# A nanobody against ribosomal protein L20

The target is 50S ribosomal protein L20 from the Microgenomates group.

Target sequence: MTKHRLVKAASEATLHAGQYAYAGRKLRKRQLRSLWITRLNIALRQAGMTYSTFINRLKVANITINRKILAEMAVNDSNSFKAIIDKVK

Starting nanobody, numbered sequentially like the target: QVQLVESGGGLVQAGGSLRLSCAASGFGGRILVQAWYRQAPGKEREWVAAIINSSGNIKYADSVKGRFTISRDNAKNTVYLQMNSLKPEDTAVYYCYVFGDDNYWGQGTQVTVSA

Predicted complex (target, then binder):
């Protein structure tokens, strides 16, 4: 009988479920103001730029577009977002 | 060559309405973002509302949601800000902003809301 092997497999599945719940709770807390920063950083990394570099280059170019608008563009209007990246790259 | 001309500011009683206009001319390239900002006496300029040009998506600052409406008339190259249920704290110089091939600002129009 291989009951010991079955118990171990079930324990591993339970552990993974707990990790997902924990990550969800952390994300909720960070959604207070940082979800758009996370989305923006992901899109910028795909374009070869860090968030801090991007923000600095916007400042140098006197681009005053609100960061919430930039994050919206990164997710839902990638053509306009790429145009902003090209402007400051 | 690029010009942004704001109009429609003035004095209004609390609870009243104003409609601001921003007429744009001289643009040869793409317009990516059209927005309104405001600056109250003694405060930093703050964002109010924006249209993302290609998608048409609209965003508002929390302080004006449900009271202000941004819109545009592409045939006239004009952006509007309909301001309803005005409060004394809405008193500011309102600026039109356009981002495209560069940053462009209007000269501002004064809005004064009396108690």
């Amino acid at each position: 009988m291989t009951k010991h092997r079955l118990v171990k497999a079930a324990s591993e599945a339970t552990l993974h479920a707990g990790q997902y719940a924990y990550a969800g709770r952390k994300l909720r807390k960070r959604q207070l103001r940082s979800l758009w920063i996370t989305r923006l950083n992901i899109a910028l990394r795909q374009a070869g730029m860090t968030y801090s570099t991007f923000i600095n280059r916007l400042k140098v170019a006197n681009i005053t577009i609100n960061r919430k608008i930039l994050a919206e563009m990164a997710v839902n209007d990638s053509n306009s977002f790429k145009a902003i990246i090209d402007k400051v790259k | 060559q690029v010009q942004l001309v704001e109009s429609g500011g003035g004095l209004v009683q609390a609870g009243g309405s104003l409609r601001l206009s921003c007429a744009a001319s001289g643009f040869g390239g793409r317009i990516l973002v059209q927005a309104w900002y405001r600056q109250a006496p003694g405060k930093e300029r703050e964002w109010v509302a924006a249209i993302i040009n290609s998608s048409g998506n609209i965003k508002y600052a929390d302080s004006v949601k449900g009271r202000f409406t941004i819109s545009r008339d592409n045939a006239k190259n004009t952006v509007y800000l309909q301001m309803n249920s005005l409060k004394p704290e809405d008193t500011a110089v309102y600026y039109c902003y356009v981002f495209g091939d560069d940053n462009y600002w209007g000269q501002g129009t004064q809005v004064t809301v009396s108690a």

All structures and outcomes below reflect how a predictive model saw the interface, and none was measured in a laboratory.

## The CDR loops and the target's nonpolar surface

The first trial combined S55→D in the binder's CDR2 with F99→I in CDR3. S55 had rested against target D77 and hydrogen-bonded to it through the backbone, while F99 lay among target I63, I65, I84 and K87. The variant ranked lower than its parent, the best design so far. No reliable binding geometry emerged, but an aspartate might repel D77, and isoleucine might cover less of the nonpolar patch than a ring.

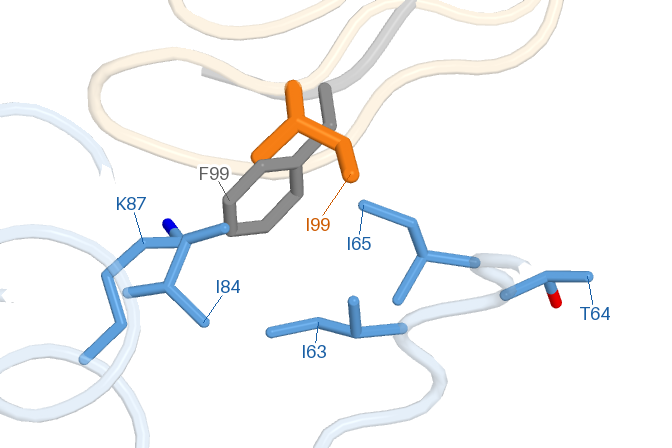
F99→I near target I63, I65, I84 and K87, with the old side chain gray, the new one orange and target residues blue. Throughout, dashed lines are the polar contacts of just the one model drawn; the text follows the consensus of the predictions, so the two can differ.

Trial 2 paired V33→D in CDR1 with I52→G in CDR2. The valine had touched target M73, and the isoleucine had spanned target I69, E72, M73 and D77. This design ranked worse, and its placement was uncertain. Putting a charge beside methionine and deleting a large hydrophobic side chain could each have been costly.

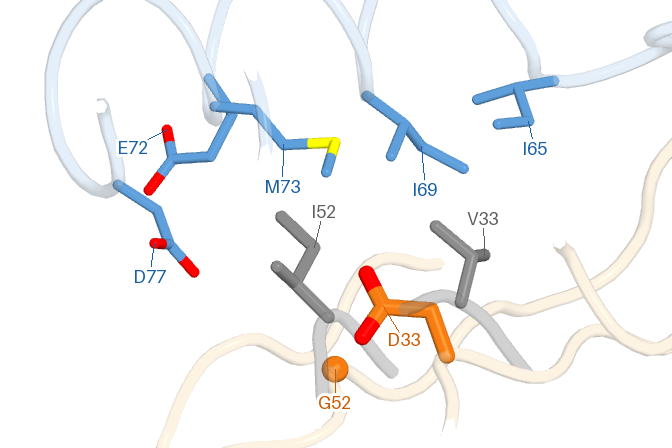
V33→D and I52→G, laid onto the parent's pose, near target I69, E72, M73 and D77.

In trial 3, V33→T alone altered the side chain that met target M73. The ranking was essentially unchanged, and the parent was kept. Threonine has valine's branched shape with a hydroxyl replacing one methyl, which may explain the tolerance, although the model could not place the variant with confidence.

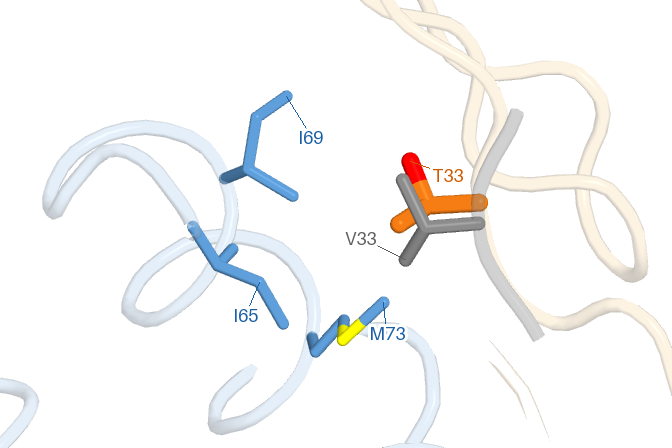
V33→T beside target I65, I69 and M73.

Trial 4 made the substitution Y97→K in CDR3, where the tyrosine had hydrogen-bonded to the backbone of target T64. It ranked lower. The modelled complex was too uncertain to inspect, but a flexible, charged lysine was probably a poor stand-in for a rigid ring that holds its hydroxyl in position.

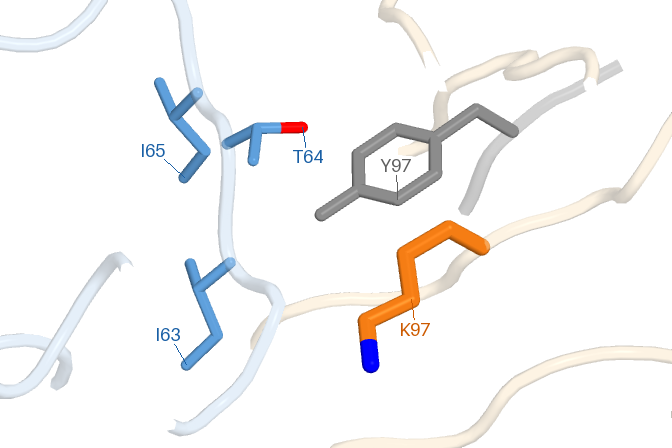
Y97→K beside target I63, T64 and I65.

## The edges of the interface

Trial 5 introduced N103→S in CDR3. The asparagine had hydrogen-bonded to the backbone of target A61 and N62 and leaned against target I63. The modelled interface improved, and this variant became the parent. Serine kept only the bond to N62, so the contacts did not explain the gain; a smaller residue may simply have fitted more easily beside this target loop.

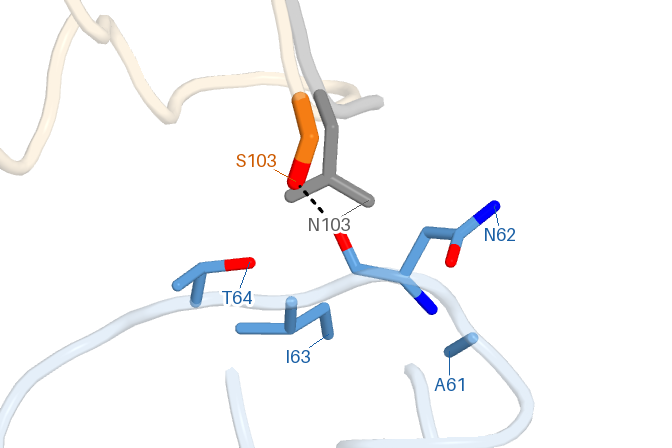
N103→S next to target A61, N62, I63 and T64.

Trial 6 brought together L32→I in CDR1 and S55→I in CDR2. In the current parent, L32 only grazed target S80, A83 and I84, and S55 had no lasting partner. The pair ranked higher, and both substitutions were carried forward. I32 remained marginal, brushing target M73, S80 and A83, but I55 settled against target N76 and D77, and binder V33 reached target I65. Even polar residues offer carbon atoms for a hydrophobic side chain to cover, so I55 was a plausible contributor, though its share was not isolated.

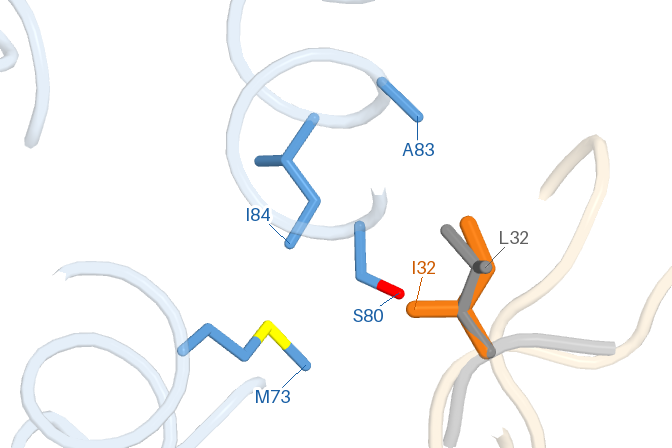
L32→I near target M73, S80, A83 and I84.

Neighboring CDR2 residues changed in trial 7, through N57→S and I58→T. N57 had lain against target E72 and hydrogen-bonded to it, whereas I58 had no consistent contact with the target. The design ranked better and took over as parent. S57 preserved both interactions with E72, and T58 stayed out of the interface. Binder V33 lost target I65, while binder K65 no longer sat close to target K68. Relief of that repulsion between lysines may have helped, but neither substitution could be credited alone.

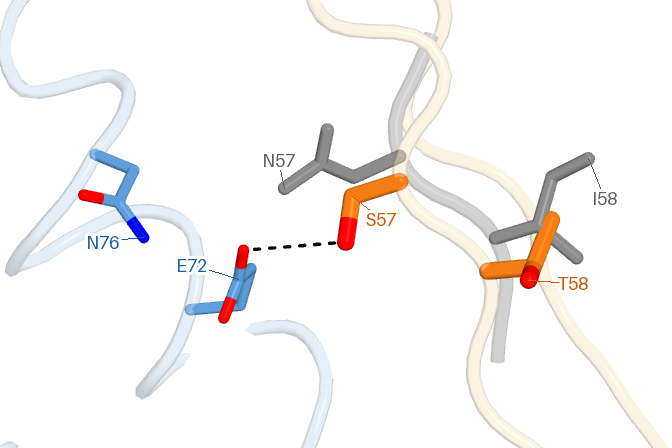
N57→S and I58→T, with target E72 and N76.

## The isoleucine patch and the acidic flank

Trial 8 tested F99→I by itself, replacing the ring that contacted target I63, I65, I84 and K87. The modelled interface deteriorated sharply. Of those partners, I99 retained only I65. New contacts elsewhere did not compensate: binder I32 met target I84, S54 hydrogen-bonded to target S80, and the G100 backbone bonded to target K87. Hydrophobicity alone was evidently insufficient, and the patch seemed to need the breadth and reach of an aromatic ring.

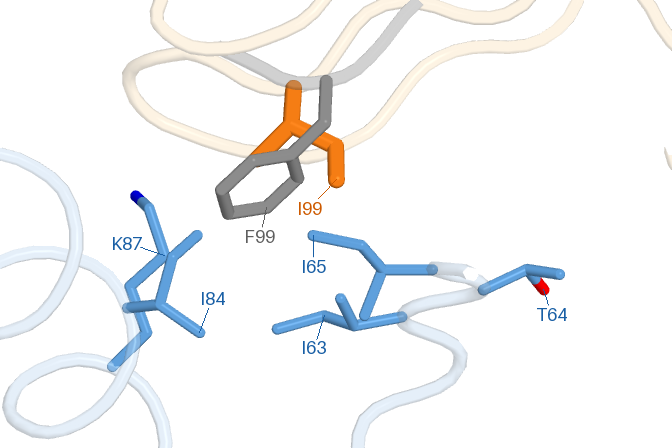
F99→I among target I63, T64, I65, I84 and K87.

In trial 9, I52→K accompanied S103→W. I52 had covered target I69, E72 and M73, and S103 had bonded to the backbone of target N62. The result ranked far lower, with no dependable arrangement of the two proteins. Despite the acidic residues nearby, lysine may have suited the nonpolar surface of I69 and M73 poorly, and tryptophan may have crowded the target loop.

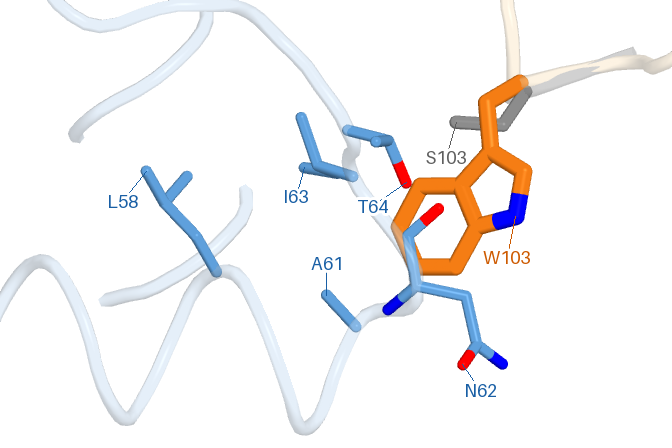
S103→W, laid onto the parent's pose, near target L58, A61, N62, I63 and T64.

Trial 10 shortened the side chain resting on target N76 and D77 with I55→V. This ranked worse. Valine, just one carbon smaller, only skimmed those residues. The comparison suggested that isoleucine's extra length mattered for reaching this edge of the site.

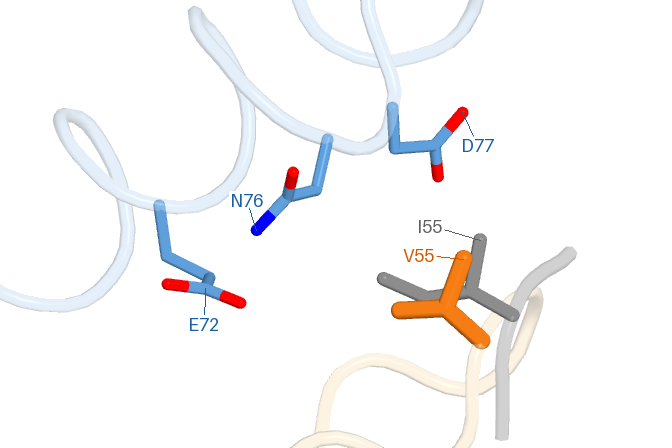
I55→V near target E72, N76 and D77.

Trial 11 combined I55→T with the reversion S103→N, changing the residue against target N76 and D77 and the one bonded to the target N62 backbone. The ranking fell steeply. T55 touched D77 but not N76, and binder K65 again approached target K68. N103 recovered its bonds to the A61 and N62 backbone and its contact with I63. Both substitutions went against earlier single-site results, which had favored the longer residue at 55 and serine at 103, so both may have contributed. Additional hydrogen bonds did not ensure a higher rank.

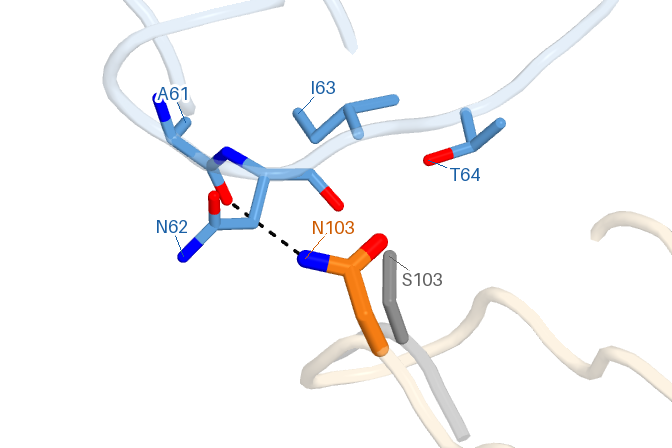
S103→N beside target A61, N62, I63 and T64.

## The center of the site and the loop around target T64

Trial 12 joined V33→T to F99→Y. In the parent, V33 touched target I69 and M73, and F99 met target I63, I65, I84 and K87. The combination ranked higher and became the new parent. T33 now lay against I65 and M73, Y99 held the isoleucines but not K87, and binder I52 regained target D77. Both substitutions added a hydroxyl while largely preserving shape, which may have allowed a subtly closer fit. V33→T had been neutral alone, but in a different parent, so the gain could not be assigned to tyrosine.

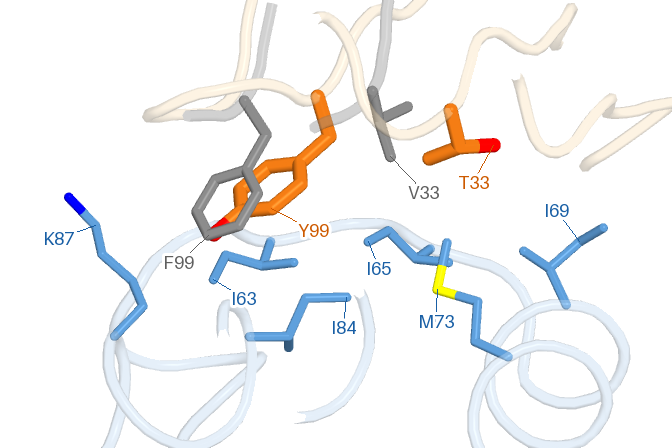
F99→Y and V33→T among target I63, I65, I69, M73, I84 and K87.

The same positions changed in trial 13, with T33→L and Y99→F. T33 had contacted target I65 and M73, and Y99 target I63, I65 and I84. The modelled interface deteriorated. Both new residues kept those partners, and binder W47 gained target I69. However, binder R30 lost its hydrogen bond to target S80, I32 left target M73, and S57 no longer pressed against target E72. The bulkier leucine may have nudged the loops out of position, though the missing tyrosine hydroxyl could also have mattered.

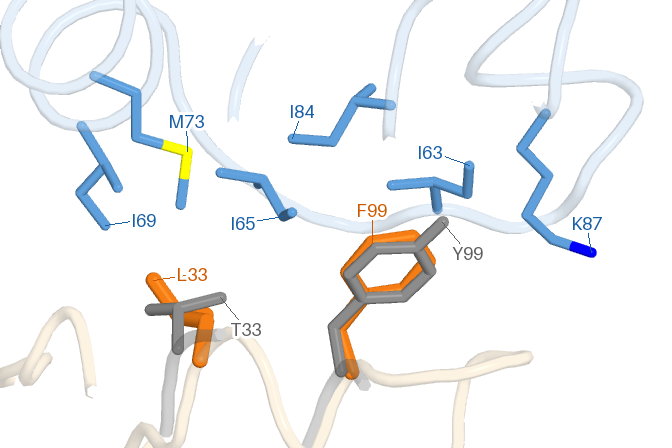
Y99→F and T33→L among target I63, I65, I69, M73, I84 and K87.

Trial 14 coupled Y97→S with Y99→F. Y97 had both lain against target T64 and bonded to its backbone, while Y99 covered target I63, I65 and I84. The variant ranked much worse. F99 kept those isoleucines and added K87, but S97 scarcely reached T64. Binder T33, Y37 and I52 also lost close contact with target I65, T64 and D77, respectively. Since phenylalanine had served in earlier parents, the short serine was the likelier cause.

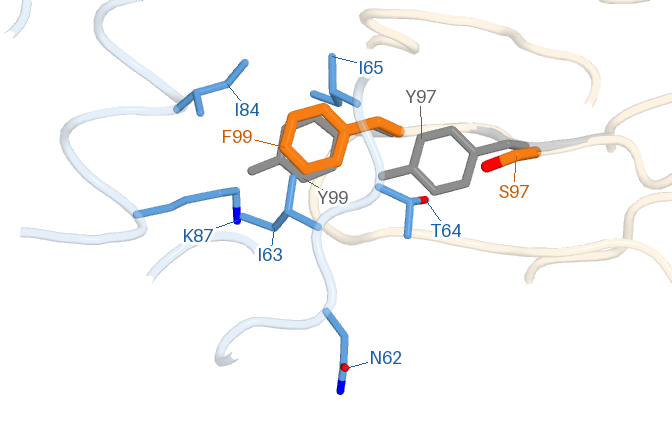
Y99→F and Y97→S near target N62, I63, T64, I65, I84 and K87.

In trial 15, A50→P altered a CDR2 residue touching target I69, and Y97→E replaced the ring bonded to the target T64 backbone. The modelled interface deteriorated markedly. P50 still met I69, and E97 hydrogen-bonded to T64, but the ring's contact and the backbone bond were gone. Binder T33 lost target M73, W47 lost target K68, and I52 lost target D77. Glutamate probably could not reproduce tyrosine's fit, and proline may have distorted its own strand.

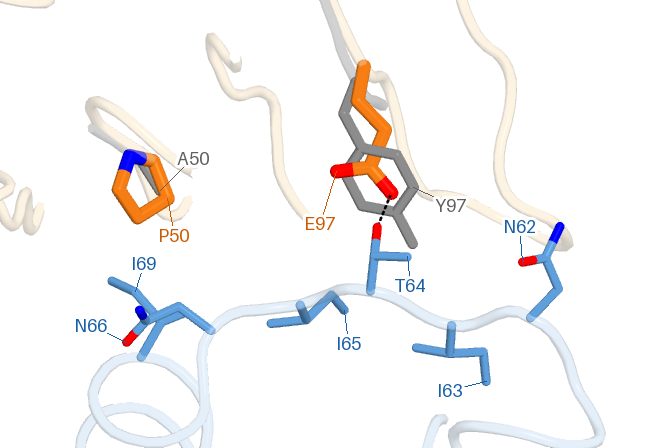
Y97→E and A50→P near target N62, I63, T64, I65, N66 and I69.

Trial 16 made S57→Y and Y97→H. Each original residue had rested against and hydrogen-bonded to a target partner, S57 with E72 and Y97 with T64. This design ranked far lower, and the model found no convincing placement for it. Histidine may have been too short to reach the T64 backbone, and tyrosine too bulky beside E72.

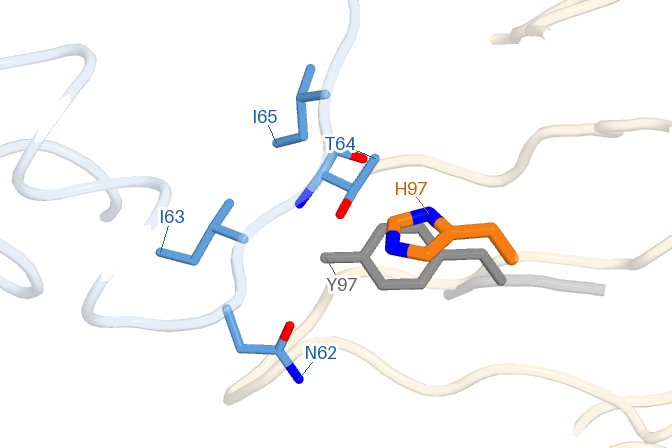
Y97→H beside target N62, I63, T64 and I65.

## The whole interface

The best design came from trial 12 and carried L32→I, V33→T, S55→I, N57→S, I58→T, F99→Y and N103→S. It ranked far higher than the starting nanobody, and its interface was predicted with confidence.

Final sequence: QVQLVESGGGLVQAGGSLRLSCAASGFGGRIITQAWYRQAPGKEREWVAAIINSIGSTKYADSVKGRFTISRDNAKNTVYLQMNSLKPEDTAVYYCYVYGDDSYWGQGTQVTVSA

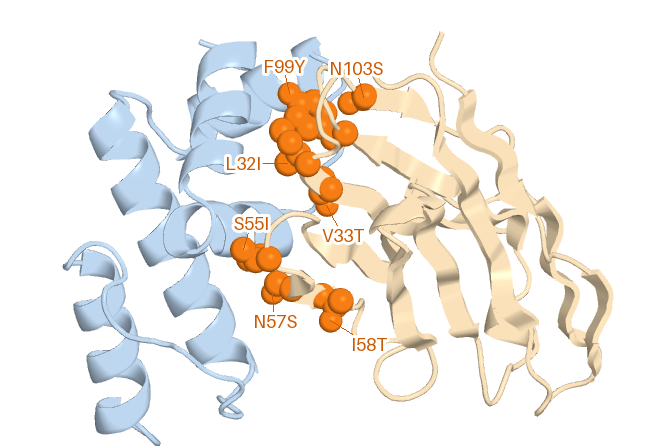
The final complex, with the target pale blue, the binder pale orange and side chains that differ from the start as orange spheres.

The predictions favored a binder that covered the target's nonpolar surface with well-fitted shapes: an aromatic ring at 99 over target I63, I65 and I84, a small branched residue at 33 against target M73, and isoleucine at 52 across target I69 and M73. They also favored tyrosine at 97, which joined framework Y37 in bonding to the target T64 backbone. Every variant that replaced Y97 ranked lower, although only lysine was tested alone.

At the edges, the preferred residues were isoleucine at 55, long enough to reach target N76 and D77, and serine at 103 beside target N62. Small polar residues suited the acidic flank, with S54 bonded to target D77 and S57 to target E72, which also formed a salt bridge with binder K59. Those at 54 and 59 were never varied.

The modelled results argued against shortening the side chains at 55, 97 or 99. Less certainly, because the substitutions came in pairs, they also disfavored charge at 33 or 52, glycine at 52, proline at 50, acid facing target D77, and added bulk at 33, 57 or 103.